The target is the phycobilisome degradation protein NblA from Cyanobacteriota: MNVISQIAKQALATGYLTLEAEERLRLLLQQTEYGLEDFQAFMLLQKEAMKGRVRQESRELWRSHQHITAAV

The starting nanobody, numbered sequentially rather than by an antibody scheme: QVQLQESGGGLVQPGSSLRLSCAASGFNFDDYLMHWVRQAPGKGPEWVSSIFGKYGAKNYATSVKGRFSISRDNPSKTLYLQMNSLRPEDSAVYYCAAIYIGDDSLFAYDIDYRGQGTQVTVSS

The two are predicted to dock like this:
Amino acid sequence: MNVISQIAKQALATGYLTLEAEERLRLLLQQTEYGLEDFQAFMLLQKEAMKGRVRQESRELWRSHQHITAAV
Amino acid sequence: QVQLQESGGGLVQPGSSLRLSCAASGFNFDDYLMHWVRQAPGKGPEWVSSIFGKYGAKNYATSVKGRFSISRDNPSKTLYLQMNSLRPEDSAVYYCAAIYIGDDSLFAYDIDYRGQGTQVTVSS
Repeated sequence: MNVISQIAKQALATGYLTLEAEERLRLLLQQTEYGLEDFQAFMLLQKEAMKGRVRQESRELWRSHQHITAAV
Repeated sequence: QVQLQESGGGLVQPGSSLRLSCAASGFNFDDYLMHWVRQAPGKGPEWVSSIFGKYGAKNYATSVKGRFSISRDNPSKTLYLQMNSLRPEDSAVYYCAAIYIGDDSLFAYDIDYRGQGTQVTVSS
């Protein structure tokens, strides 16, 4: 079962990476065995996120927090 | 300034061993998934192996599993690839590379760090 690939492909399909999915990817990459399909899917997710085609909840929450703080 | 510098390549006969090294500087080495990619002339890049140091997870492409061993020394910021039982098909330029997977948001940093490469040629 290619869990990293499944998570990455879901985020690619929706254009959105949730906090939960991001944490799962981090831990899986740090702690588990994975194969070529997993690595390739993660690299594609990275490319698309850096191009802005996938938005990240973690970064949106950080920007929102910073925006609220700066405005006050 | 980020730097990755590979070394240890050479011309060897089939069945030989080589050990590649990658010296890293200019980034927080412990937070990165370090990996090796190789590229033969006229072919696209091929992932070989990756390692994340804190938990010791090591991953290999099927074509090298059982023959290659990846390791890292975090205090010296050095990545290694032990290549045993080399075959002509392993001939390529080998690059080390880094992907951020630490505690900050994924993809927060530039991550296509790659060295200049070191040539491995396995000739019968």

All structures and binding effects here are predicted by computation, not measured in a laboratory.

## Mutant 1

How does L106Y stack up against the starting design? Roughly level in predicted binding, so the start remains the working design. In CDR3, L106 rests against target E22 and L25, and its backbone hydrogen-bonds to E22 and Q56. Tyrosine lies against target S58 and R59 instead, apparently an even trade.

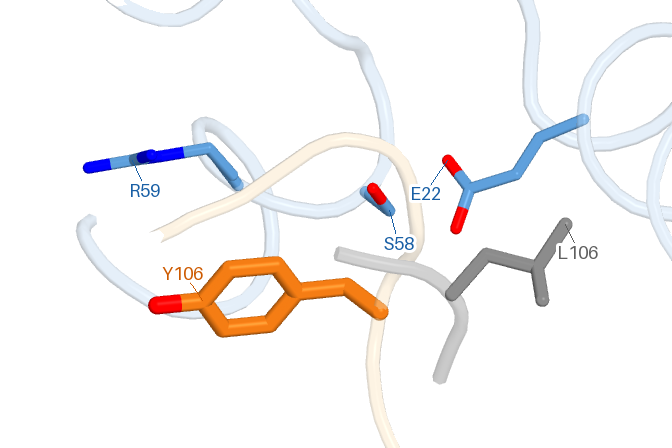
L106Y near target E22, S58 and R59, with the old binder laid onto the new pose (old side chain gray, new orange, target blue). Throughout, dashed lines are the polar contacts of just the one model drawn; the description keeps to bonds found in a majority of the models.

## Mutant 2

Would you keep L33V/Y55T? Drop it; predicted binding suffers badly. CDR1's L33 touches target L29, while CDR2's Y55 has no steady partner. The mutant cannot be placed reliably on the target. Valine may be too short to reach L29, but either edit could be responsible.

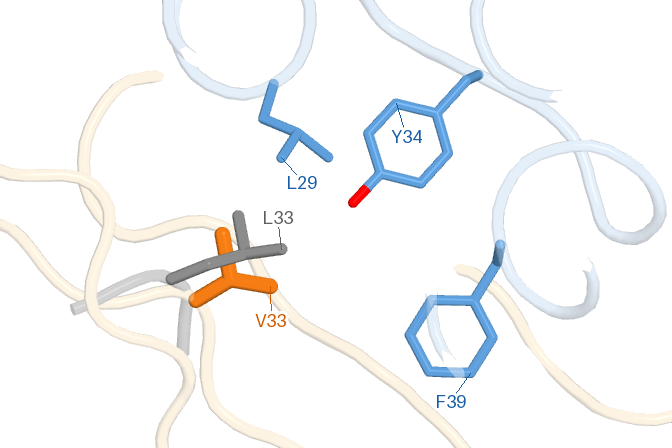
L33V beside target L29, Y34 and F39.

## Mutant 3

What does I99K/G102E do to binding? It greatly weakens predicted binding, leaving no dependable pose. In CDR3, I99 sits against target F39, F42 and M43, and the G102 backbone hydrogen-bonds to target R26. Burying lysine's charge in that oily patch is probably costly, though replacing the flexible glycine may also strain the loop.

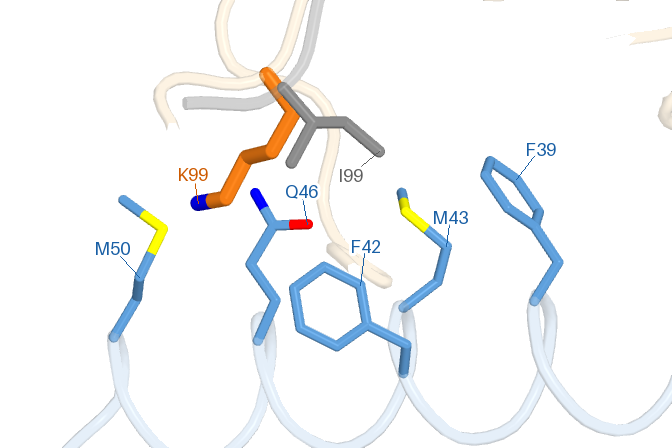
I99K laid onto the earlier pose, with target F39, F42, M43, Q46 and M50.

## Mutant 4

Is binding enhanced by Y55S/G102Q? No, it is predicted to fall sharply, and no convincing complex emerges. Binder G102 is replaced again, this time without adding charge. Its backbone bond to target R26 may need a shape that glycine adopts easily, although the accompanying CDR2 edit prevents a firm conclusion.

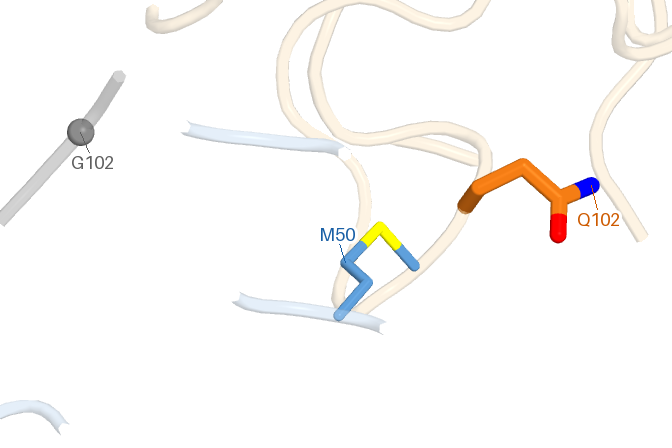
G102Q laid onto the earlier pose, with target M50.

## Mutant 5

Is L33K/Y55T a gain, a loss or neutral? A large predicted loss, with the binder's placement uncertain. Lysine brings charge where binder L33 meets the hydrophobic target L29. Yet both L33 mutants so far share Y55T, so losing that ring could also explain both results.

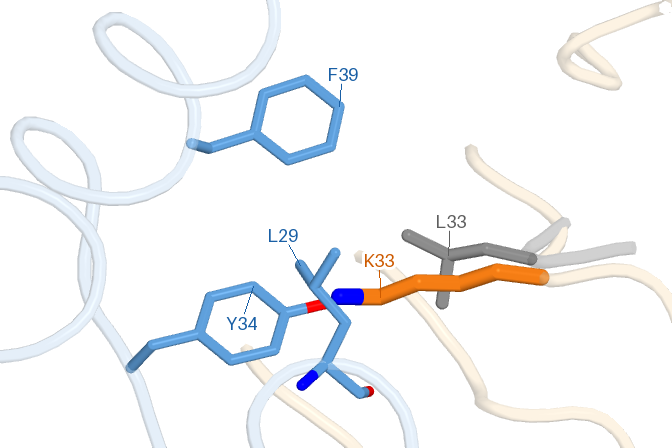
L33K laid onto the earlier pose, with target L29, Y34 and F39.

## Mutant 6

Which binds more tightly, H35Y or the working design? The prediction favors H35Y, which becomes the working design. Histidine at this CDR1 position touches target F39, while tyrosine reaches both F39 and M43. The larger ring probably covers the hydrophobic patch better. Elsewhere, binder D110 meets target M50, and binder I99 loses target F39.

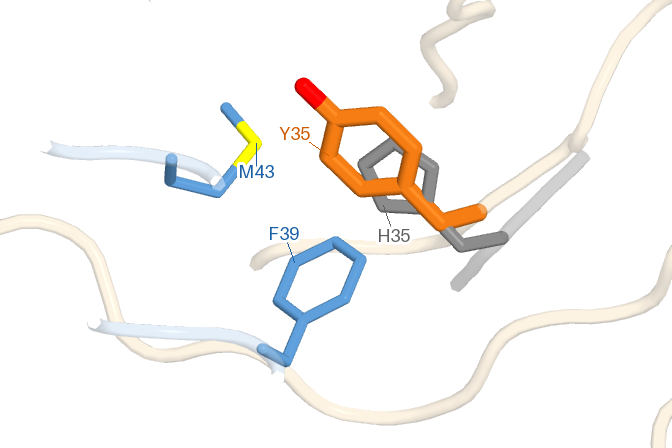
H35Y beside target F39 and M43.

## Mutant 7

Where does Y55S/I101Q stand against the working design? Far behind in predicted binding, with no trustworthy pose. In the working design, Y55 now touches target Q30, while CDR3's I101 lies against target L29 and Q30 and bonds to Q30 through its backbone. Both edits reduce hydrophobic surface here, and either may matter.

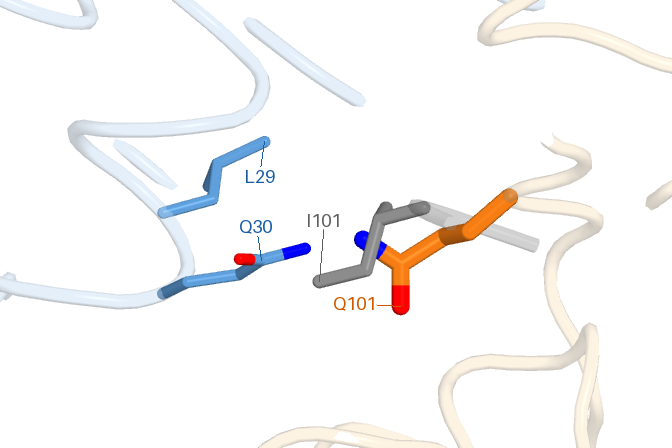
I101Q beside target L29 and Q30.

## Mutant 8

Should F52T/L106F be kept or dropped? Dropped; modelled binding suffers. In CDR2, threonine preserves F52's contact with target Q30. Binder F106, however, moves to target W62, giving up leucine's packing and its backbone bonds to target E22 and Q56. That looks the likelier cause, though the edits are not tested separately.

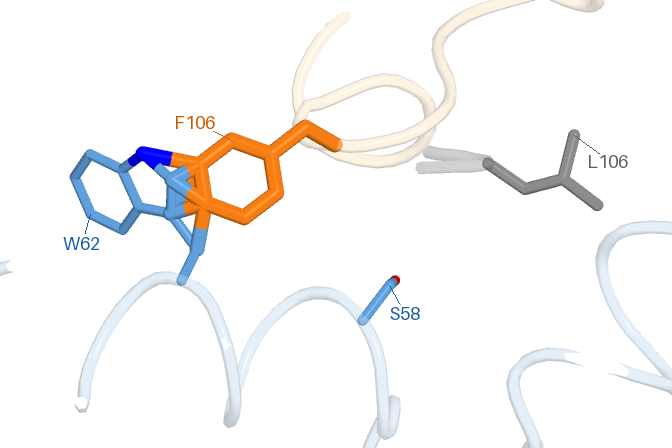
L106F near target S58 and W62, with the old binder laid onto the new pose.

## Mutant 9

What effect does F107G have? It severely weakens predicted binding. CDR3's F107 nestles among target F42, L45, Q46, A49 and Q56, with a backbone bond to R59. Glycine removes the whole side chain and no reliable pose remains, suggesting that the ring anchors the loop.

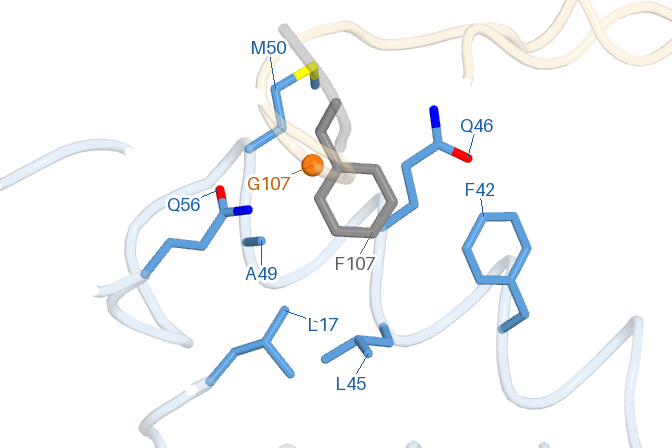
F107G with target L17, F42, L45, Q46, A49, M50 and Q56.

## Mutant 10

Does F52S/I111N enhance binding? Yes, in the prediction, and both edits join the working design. Binder S52 still touches target Q30 and adds a hydrogen bond to its backbone. In CDR3, I111 has no steady partner by now, whereas asparagine's amide hydrogen-bonds to target Q46. Either new bond could contribute.

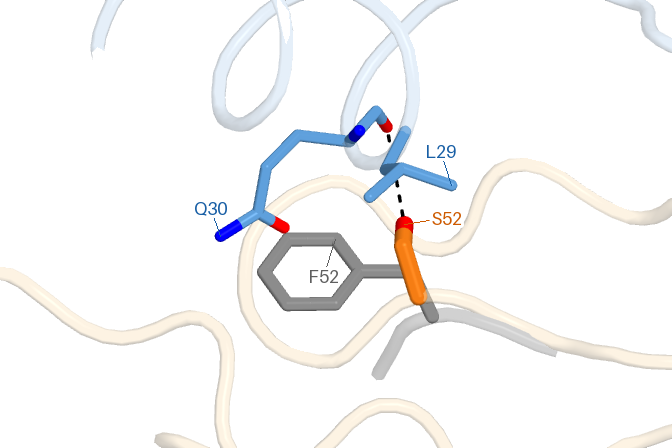
F52S beside target L29 and Q30.

## Mutant 11

Would you call F107H a gain, a loss or neutral? A large computed loss. Histidine holds none of phenylalanine's contacts, and neighboring binder residues lose hydrogen bonds to target E22, R26 and S58. A smaller, more polar ring seems unable to seat the loop in this largely hydrophobic site.

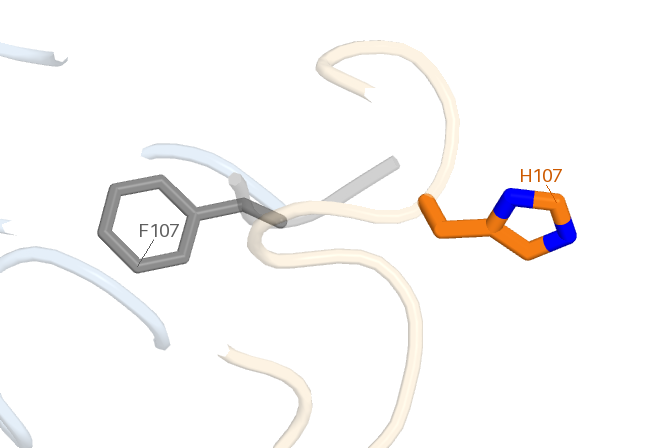
F107H with the old binder laid onto the new pose and no target residue close enough to draw.

## Mutant 12

Between S52F/K54T and the working design, which holds the target more tightly? The mutant is predicted to, and it is carried forward. In CDR2, the restored F52 leans on target Q30, and the bonds from S52 and K54 to Q30 disappear. Binder A57 gains a backbone bond there, while binder I101 gains target L29 and F42. Serine's bond thus seems dispensable, though neither edit can take sole credit.

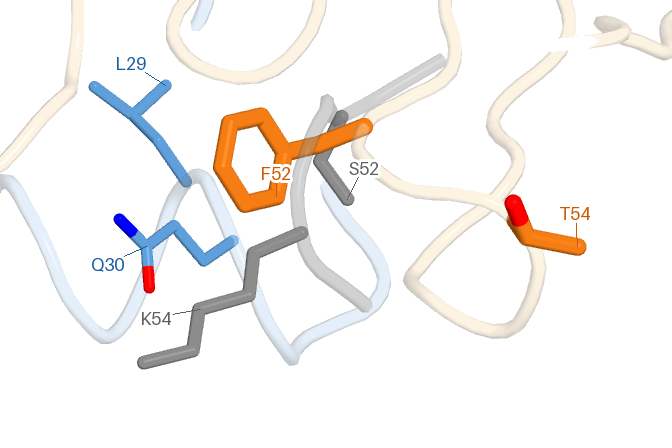
S52F/K54T beside target L29 and Q30.

## Mutant 13

How does I101D measure up to the working design? It falls far behind in predicted binding and finds no dependable pose. Binder I101 covers target L29, Q30 and F42. Aspartate would have to shed water against a mostly nonpolar surface, probably with nothing to compensate its charge.

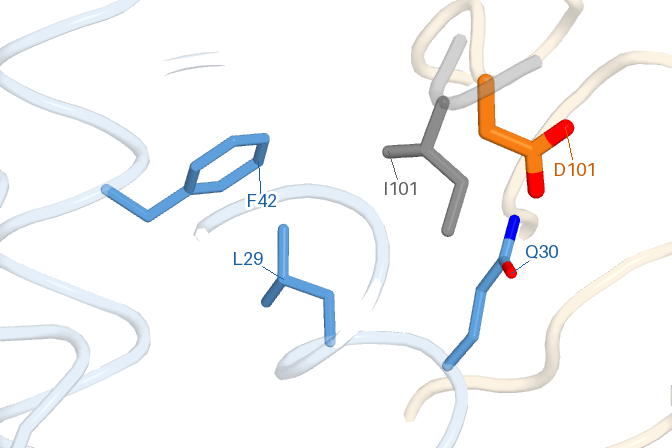
I101D beside target L29, Q30 and F42.

## Mutant 14

Would you hold on to L106M? Drop it; predicted binding is much weaker. Methionine keeps leucine's backbone bond to target E22 and adds packing against L25 and R26, but the bond to Q56 goes, and binder I101 loses target F42. These modest changes do not readily explain so large a fall.

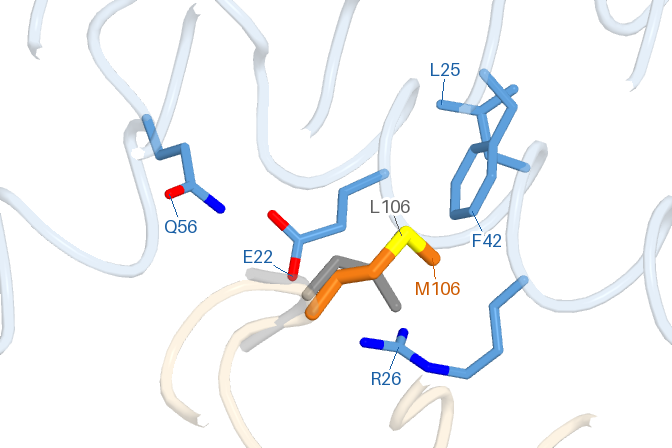
L106M with target E22, L25, R26, F42 and Q56.

## Mutant 15

What happens to binding with Y109E? It is predicted to strengthen, so the edit enters the working design. Both side chains at this CDR3 position only graze target M50. Binder F107 gains target L17, while binder A57 loses its bond to target Q30. The contacts offer no clear cause, and the effect may be indirect.

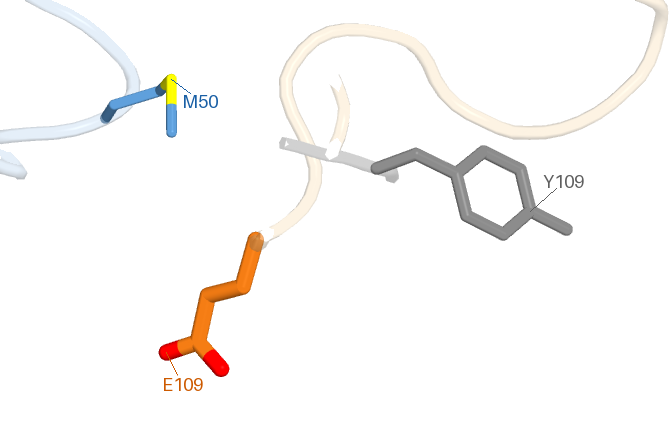
Y109E near target M50, with the old binder laid onto the new pose.

## Mutant 16

Is binding improved by S50V? No, it is greatly diminished in the prediction, with no convincing placement. CDR2's S50 hydrogen-bonds to target Y34. Valine lacks the hydroxyl and adds branched bulk, so it may both break the bond and crowd the site.

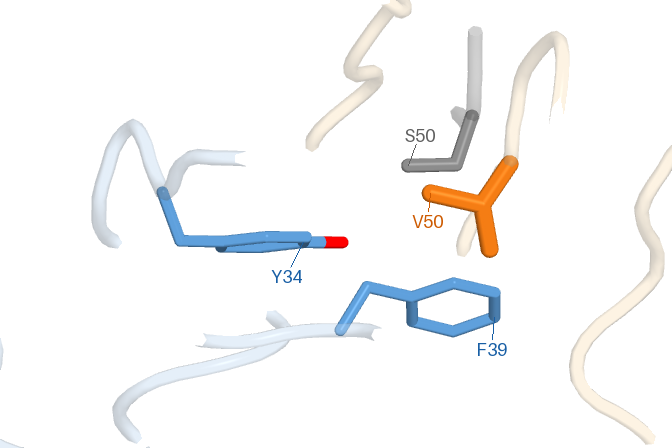
S50V beside target Y34 and F39.

## Mutant 17

Does L33Y/L106N count as a gain, a loss or neutral? A heavy predicted loss, leaving the pose unresolved. Binder L33 now only brushes target L29, Y34 and F39, but tyrosine may not fit there. Polar asparagine may also unsettle L106's hold on target E22 and Q56. The two effects cannot be separated.

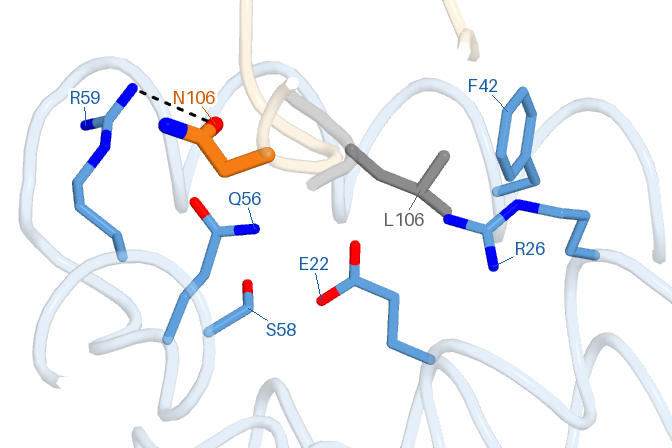
L106N with target E22, R26, F42, Q56, S58 and R59.

## Mutant 18

Which binds more tightly, D104E or the working design? Neither; their predicted binding looks equivalent, and D104 stays. Both CDR3 residues bond to target R26 through the backbone, which probably explains why a longer side chain matters little.

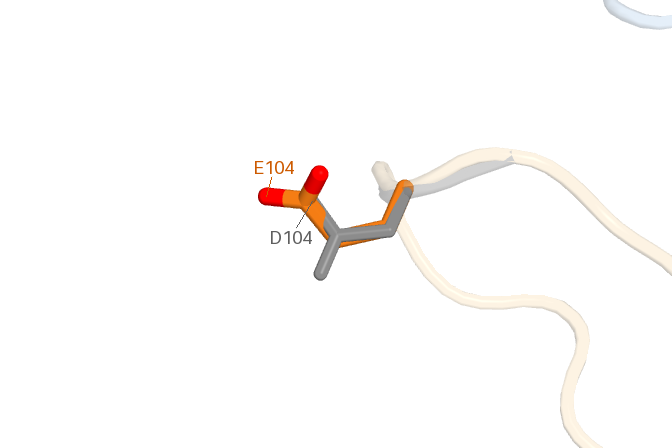
D104E, with no target residue close enough to draw.

## What the predictions favor

The best design overall carries H35Y/K54T/Y109E/I111N and is predicted to bind far better than the start: QVQLQESGGGLVQPGSSLRLSCAASGFNFDDYLMYWVRQAPGKGPEWVSSIFGTYGAKNYATSVKGRFSISRDNPSKTLYLQMNSLRPEDSAVYYCAAIYIGDDSLFAEDNDYRGQGTQVTVSS

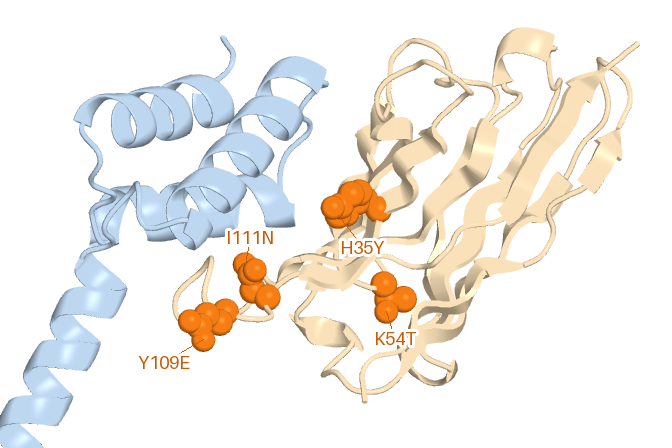
The final complex, with the target pale blue, the binder pale orange and side chains that differ from the start as orange spheres.

The predictions favor hydrophobic cover for the target's helices. Binder F107 fills the site around target F42, L45 and A49, I99 covers F42 and M43, and I101 lies on L29. Aromatic binder residues Y35 and W47 meet target F39. At binder position 106, no replacement beats leucine, and only tyrosine keeps level.

Around this core, the favored design places polar groups where they have partners: a small hydroxyl at binder S50 for target Y34, and amides at N59 and N111 for the target's Y34 backbone and Q46. The CDR3 backbone bonds to target E22, R26, Q56 and R59, so preserving the loop's shape, including G102, looks prudent.

Glutamate is favored at binder position 109 and tolerated at 104. The predictions argue against charge at 101 and probably 99, a smaller or more polar residue at 107, and valine at 50. Replacing binder L33 or Y55 also looks risky, although that evidence comes only from paired edits.